Biochemist: The target is an AAA domain-containing protein from unclassified Deltaproteobacteria, or possibly one domain of it, and the binder is a 91-residue minibinder.

Target sequence: MLTKAYGYSEITRLREKVVKELREQNKKTLMVTSPRDGTGNTLLVSVLGYSAAYFSGMKVLLVDLNMRRPELHLPFGLQKEKGFTDILIDSLPWQDVVKTTGLEELEVITAGDPDQDLSFFLNRPILNEIVPELREKYDLVVFDTSPVLVKNRNNLDPIHLSNNCDMVIVVAQAKMTCRNDLKQTVSAIQEGGGQVRGVVYNKQFHRGVISTLKDR

Starting binder: MSFIEKAKKLLKDFEKESEESKSNEEVGEDLEKKLDKLAKDLKKIGNETAFSIFDFFEKVLKDDIAKALKSNETFIQILKTMINMLKYALQ

Where do they meet?

Structural biologist: The binder's third and fourth helices lie on a largely helical, aromatic surface. Helix 3 faces target Y6, Y8, Y50, Y54 and F55, while helix 4 covers target L43, E71, P75 and F76. All the structures and outcomes here are predictions from a model, with no experimental testing behind them.

Biochemist: Each round changes the best design so far. How does round 1, D55I with M85Q, fare?

Structural biologist: The modelled interface deteriorates. On helix 3, I55 loses the aspartate's hydrogen bond to the target's Y8 backbone. On helix 4, Q85 gains hydrogen bonds but gives up methionine's packing against target L43 and F76. Either loss could matter, and the starting design stays.

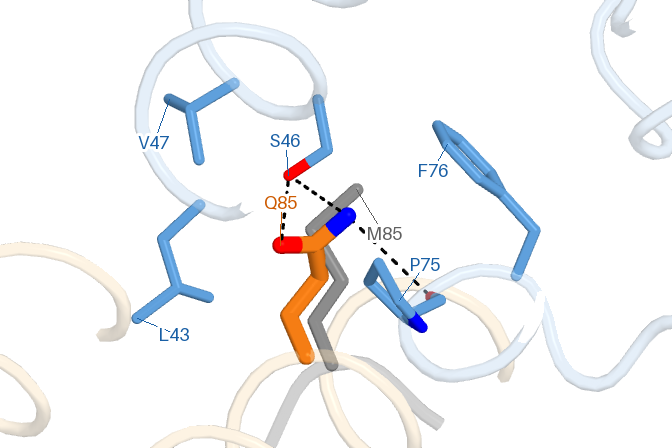
M85Q near target L43, S46, P75 and F76, with the old side chain gray, the new one orange and target residues blue. The close-ups each come from a single predicted structure, whose polar contacts are dashed; the text counts only contacts that most of the models share.

Biochemist: What about I53V and K59H in round 2?

Structural biologist: This is expected to be a stronger binder, and both changes carry forward. The smaller V53 keeps target L43 but leaves Y6, while H59 rests against target Y8 as lysine does. Binder M85 also gains a backbone hydrogen bond with target P75. A subtly better seating may explain it, though neither change is isolated.

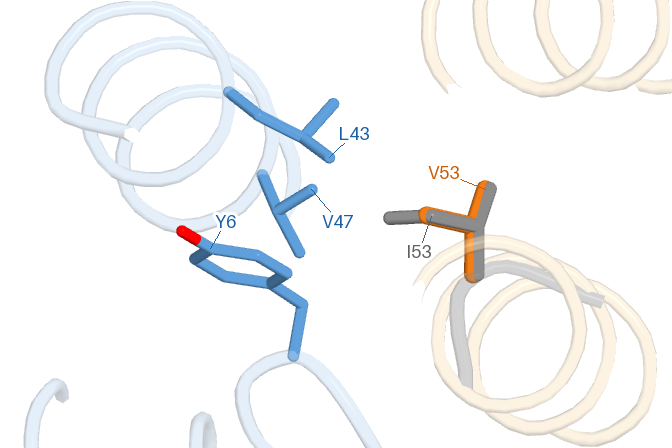
I53V beside target Y6, L43 and V47.

Biochemist: Round 3 combines F56Q, H59N, N84K and Y88A. What happens?

Structural biologist: The modelled interface deteriorates sharply. Binder F56 nestles among target Y8, I11, V47, Y50, S51 and F55, and glutamine trades that packing for hydrogen bonds. Alanine at 88 loses tyrosine's packing and its hydrogen bond to target E71. The binder shifts, plausibly because both helices lose an aromatic anchor.

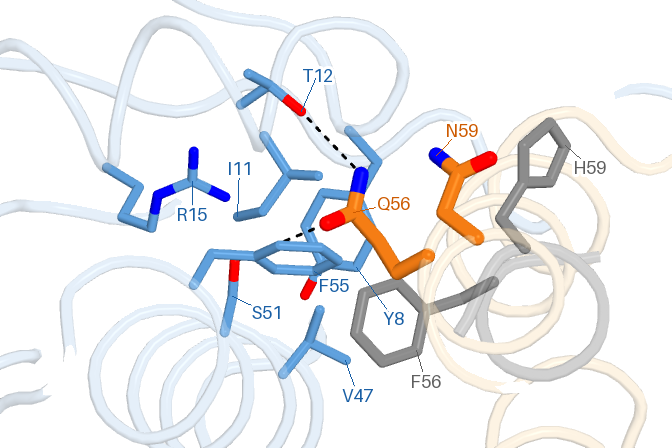
F56Q and H59N near target Y8, T12, S51 and F55.

Biochemist: And round 4, with F56L, D63Y, I78M and Y88R?

Structural biologist: A weaker binder is expected. L56 reaches only part of the phenylalanine's pocket, and Y63 loses the hydrogen bond to target Y54. R88 forms a salt bridge with target E71 but leaves T42, L43 and P75. The binder moves, and the charge pair apparently cannot repay the lost packing.

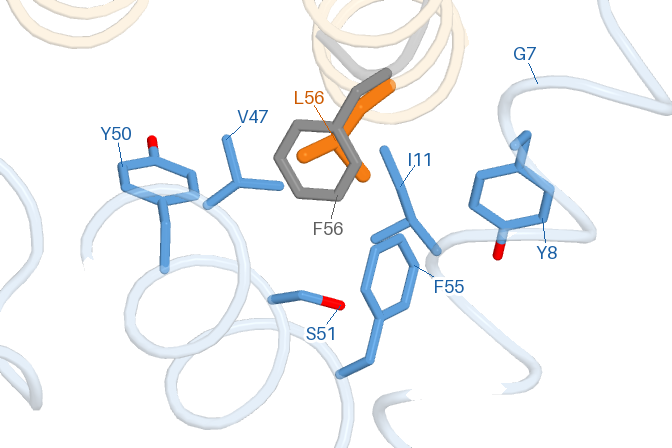
F56L among target Y8, I11, V47, Y50 and F55.

Biochemist: What do F51Y and F57V do in round 5?

Structural biologist: The modelled interface deteriorates. Neither ring at binder position 51 makes steady contact here. F57, however, lies against target Y50, which the short valine fails to reach, so that is the likelier cause.

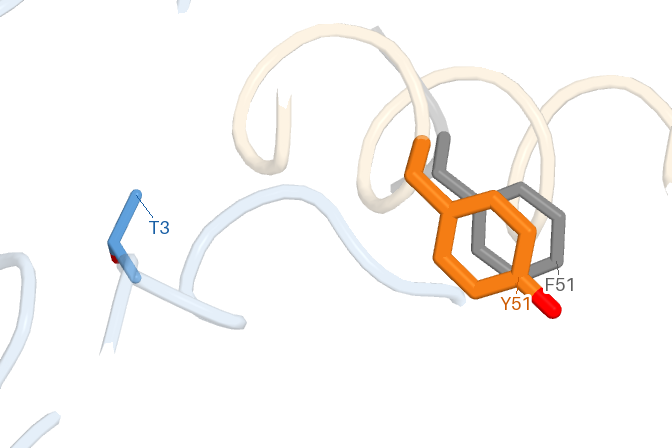
F51Y near target T3.

Biochemist: Round 6 brings S52G, D63K, D64E and N84S. How does it compare?

Structural biologist: The modelled interface improves, making this the best design so far. The longer E64 packs against target Y54 as well as hydrogen bonding to it. K63 loses its predecessor's hydrogen bond but still lies on target Y54 and F55, as its long carbon chain allows. G52 only grazes target Y6, S84 exchanges target G77 for P75, and binder E48 picks up target L2. Closer contact around Y54 may help, but the credit belongs to the set.

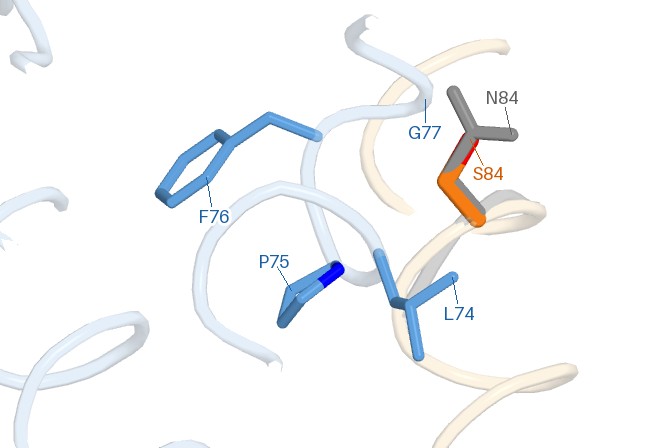
N84S beside target P75, F76 and G77.

Biochemist: What comes of F51D and Q77D in round 7?

Structural biologist: It is expected to be a weaker binder. Binder F51 now leans on target L2, a hydrophobic contact that aspartate loses. Position 77, on helix 4, meets target G102 with either side chain.

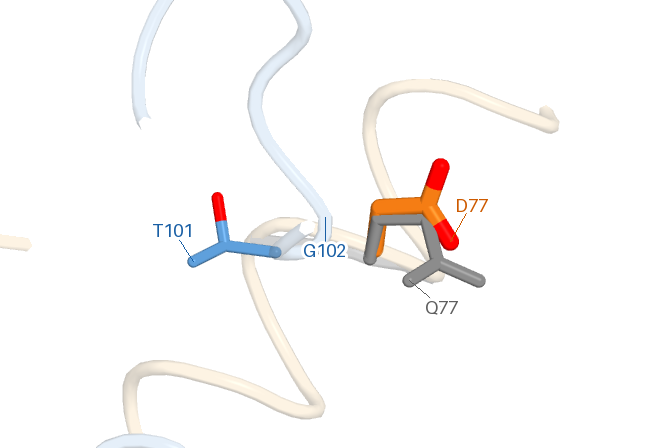
Q77D beside target T101 and G102.

Biochemist: Round 8 pairs Q77D with S2T. What then?

Structural biologist: The modelled interface is essentially unchanged, and neither change is kept. Binder position 2, in a loop, makes no steady contact, and D77 still meets target G102. This suggests that F51D causes the decline in round 7.

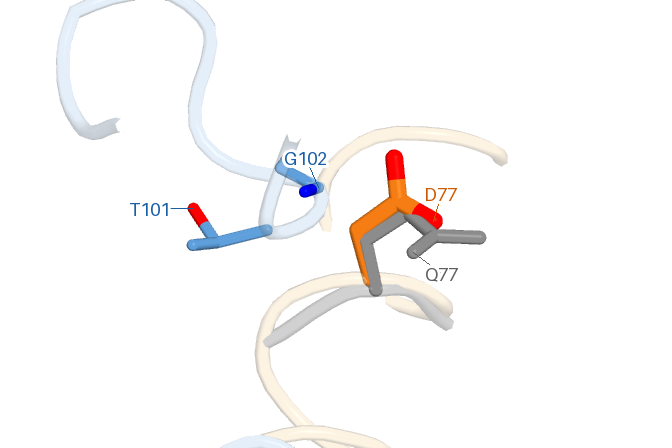
Q77D with target T101 and G102.

Biochemist: How about F57W, V60F, S84I and M85L in round 9?

Structural biologist: The modelled interface deteriorates severely, and the binder cannot be placed reliably. The original residues fit against target Y50, Y54, P75 and F76. Bulkier or differently branched replacements might crowd that surface, but there are no trustworthy new contacts to confirm it.

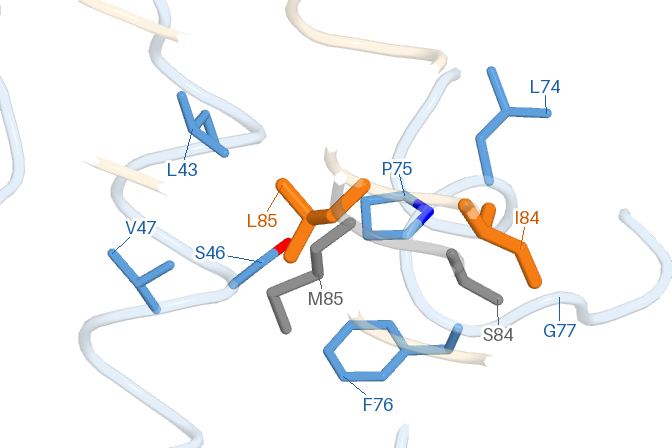
M85L and S84I near target S46, P75 and F76.

Biochemist: And G46F, I78F, M85K and Y88I in round 10?

Structural biologist: A much weaker binder is expected, again without a dependable placement. Binder G46 and I78 only skim the target, whereas M85 and Y88 pack extensively around target P75. Putting a charge at 85 and removing the ring at 88 are therefore plausible causes.

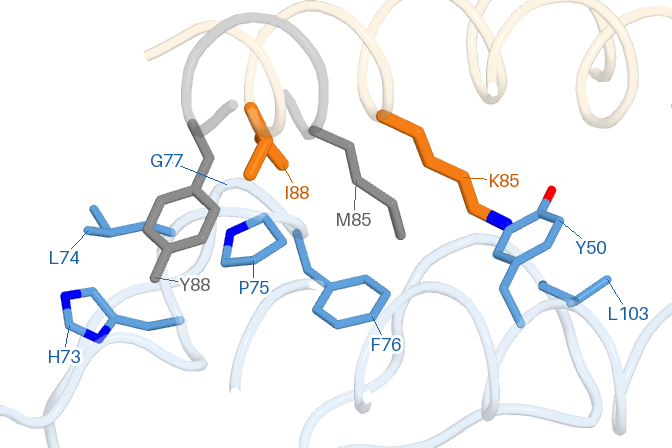
Y88I and M85K, overlaid on the earlier design's pose, near target Y50, L74, P75 and F76.

Biochemist: Round 11 tries V53I, V60H, K63H and I78A. What is the outcome?

Structural biologist: The modelled interface deteriorates greatly. Binder V60 sits among target Y50, Y54 and F55, with its backbone hydrogen bonded to Y54. The more polar H60 loses that bond and F55, while H63 makes no lasting contact. Binder M85 also leaves target Y50, so this aromatic patch seems less well covered.

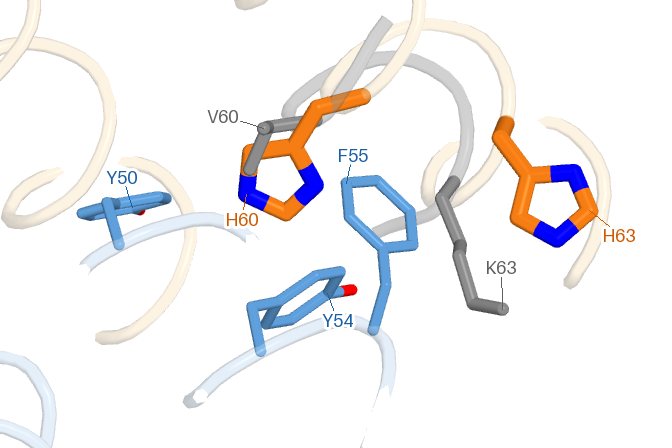
V60H and K63H by target Y50, Y54 and F55.

Biochemist: What about round 12, with K43W, S84M, M85W and Y88R?

Structural biologist: This is expected to be a far weaker binder. W85 touches more of the target than methionine does, but the binder shifts and its T81 loses target Y50 and F76. R88 again trades packing for a salt bridge to target E71. The large tryptophan may displace its neighbours, so extra contact at one position need not help overall.

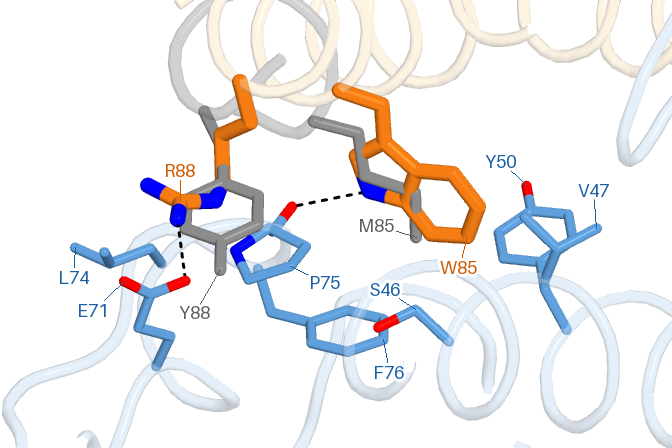
M85W and Y88R near target Y50, E71, P75 and F76.

Biochemist: Round 13 has F56R, H59F, V60I and E64W. How does it fare?

Structural biologist: There is a steep deterioration in the modelled interface. R56 brings charge into a mostly hydrophobic pocket and retains only target I11 and F55. The binder moves, and its D55 loses the bond to the target's Y8 backbone. Arginine looks ill suited, though three other enlarged side chains could contribute.

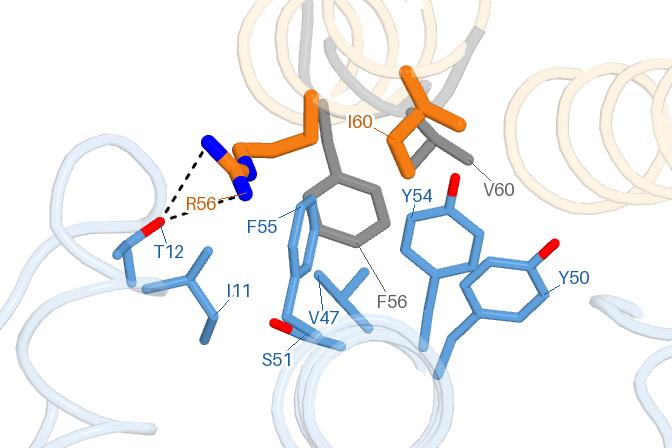
F56R and V60I among target I11, Y50, Y54 and F55.

Biochemist: And E48K, V53I, D55P and F57H in round 14?

Structural biologist: Binding is expected to be much weaker. K48 leaves target L2, P55 loses the hydrogen bond to target Y8, and H57 loses target Y50. Proline also lacks the backbone hydrogen a helix uses, so it may distort helix 3 and contribute to the altered placement.

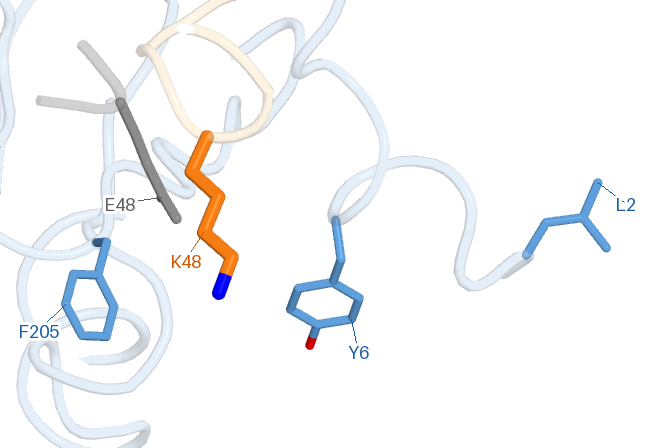
E48K near target L2, Y6 and F205.

Biochemist: What follows from G46A, D55Y, F56V and K67S in round 15?

Structural biologist: The modelled interface deteriorates. V56 reaches only target I11 and V47, and Y55 offers nothing steady in place of aspartate's hydrogen bond. The binder shifts as well. Valine is hydrophobic, but probably too small for this pocket.

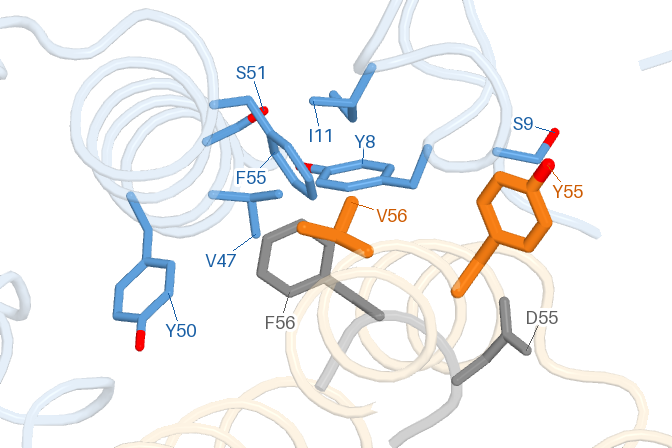
F56V and D55Y near target Y8, I11 and V47.

Biochemist: How do G52H and F56Q do in round 16?

Structural biologist: They are expected to give a weaker binder. H52 adds packing against target Y6 and G7, which glycine only brushes, but Q56 keeps just target Y8. The gain at the edge apparently does not offset the missing ring.

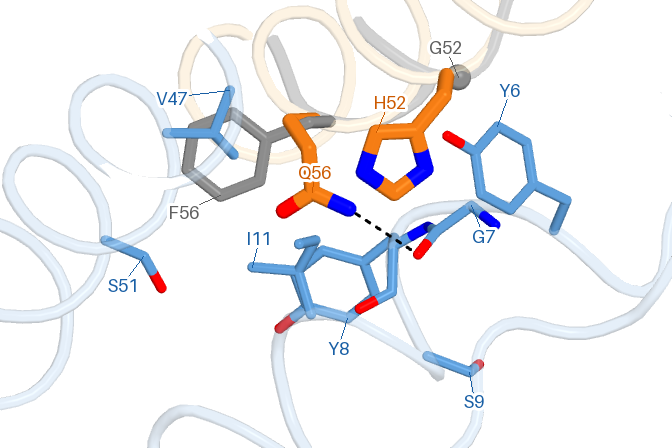
F56Q and G52H beside target Y6, G7 and Y8.

Biochemist: What about K16D and A66G in round 17?

Structural biologist: Predicted binding stays about the same, and the changes are not kept. Neither position, on binder helices 1 and 3, makes steady contact with the target before or after.

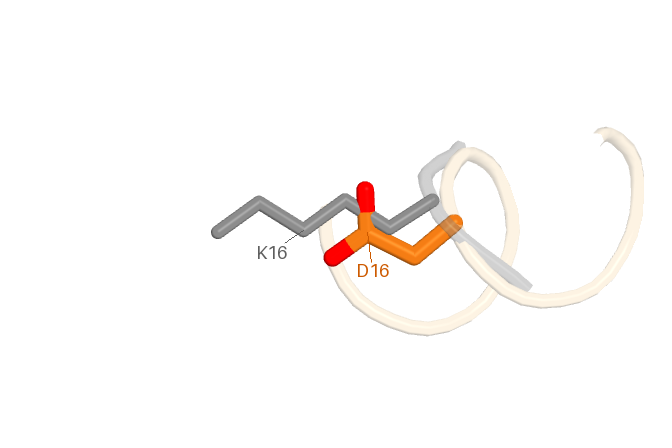
K16D, with no target residue near enough to draw.

Biochemist: And F56M with E64Y in round 18?

Structural biologist: The modelled interface deteriorates. M56 holds only target Y50, Y64 loses glutamate's hydrogen bond to target Y54, and binder K63 comes off target Y54 and F55. Flexible methionine may be a poor substitute for a flat ring, though either change could be responsible.

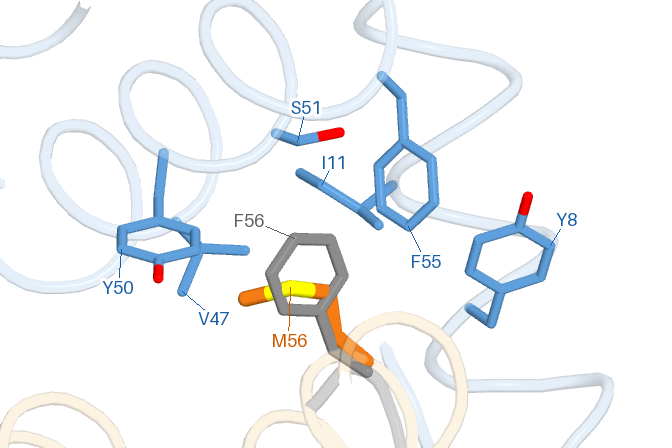
F56M among target Y8, I11, V47, Y50 and F55.

Biochemist: Which design is best overall?

Structural biologist: The one from round 6, carrying S52G, I53V, K59H, D63K, D64E and N84S. It is expected to be a much stronger binder than the starting design.

Its sequence: MSFIEKAKKLLKDFEKESEESKSNEEVGEDLEKKLDKLAKDLKKIGNETAFGVFDFFEHVLKKEIAKALKSNETFIQILKTMISMLKYALQ

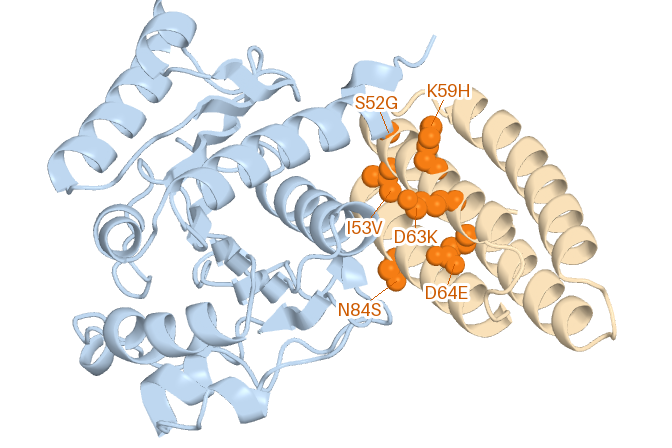
The whole final complex, with the target pale blue, the binder pale orange and side chains that differ from the start as orange spheres.

Biochemist: So what does this target want from a binder?

Structural biologist: On helix 3, the predictions favor phenylalanine at 56, filling the pocket between target Y8, V47 and F55. Every design replacing it fares worse, although always alongside other changes. They also favor aspartate at 55 for the target's Y8 backbone, phenylalanines at 51 and 57 for target L2 and Y50, and a compact valine at 60. Binder V53 and H59 are favored as a pair, and G52, K63, E64 and S84 as a set, with K63 and E64 lying against target Y54.

On helix 4, they favor methionine at 85 against target P75 and F76, and tyrosine at 88, which both packs and hydrogen bonds to target E71. They argue against polar or charged replacements at binder positions 56, 60 and 85, extra bulk at 60 or 85, proline within helix 3, and giving up broad aromatic packing for a salt bridge.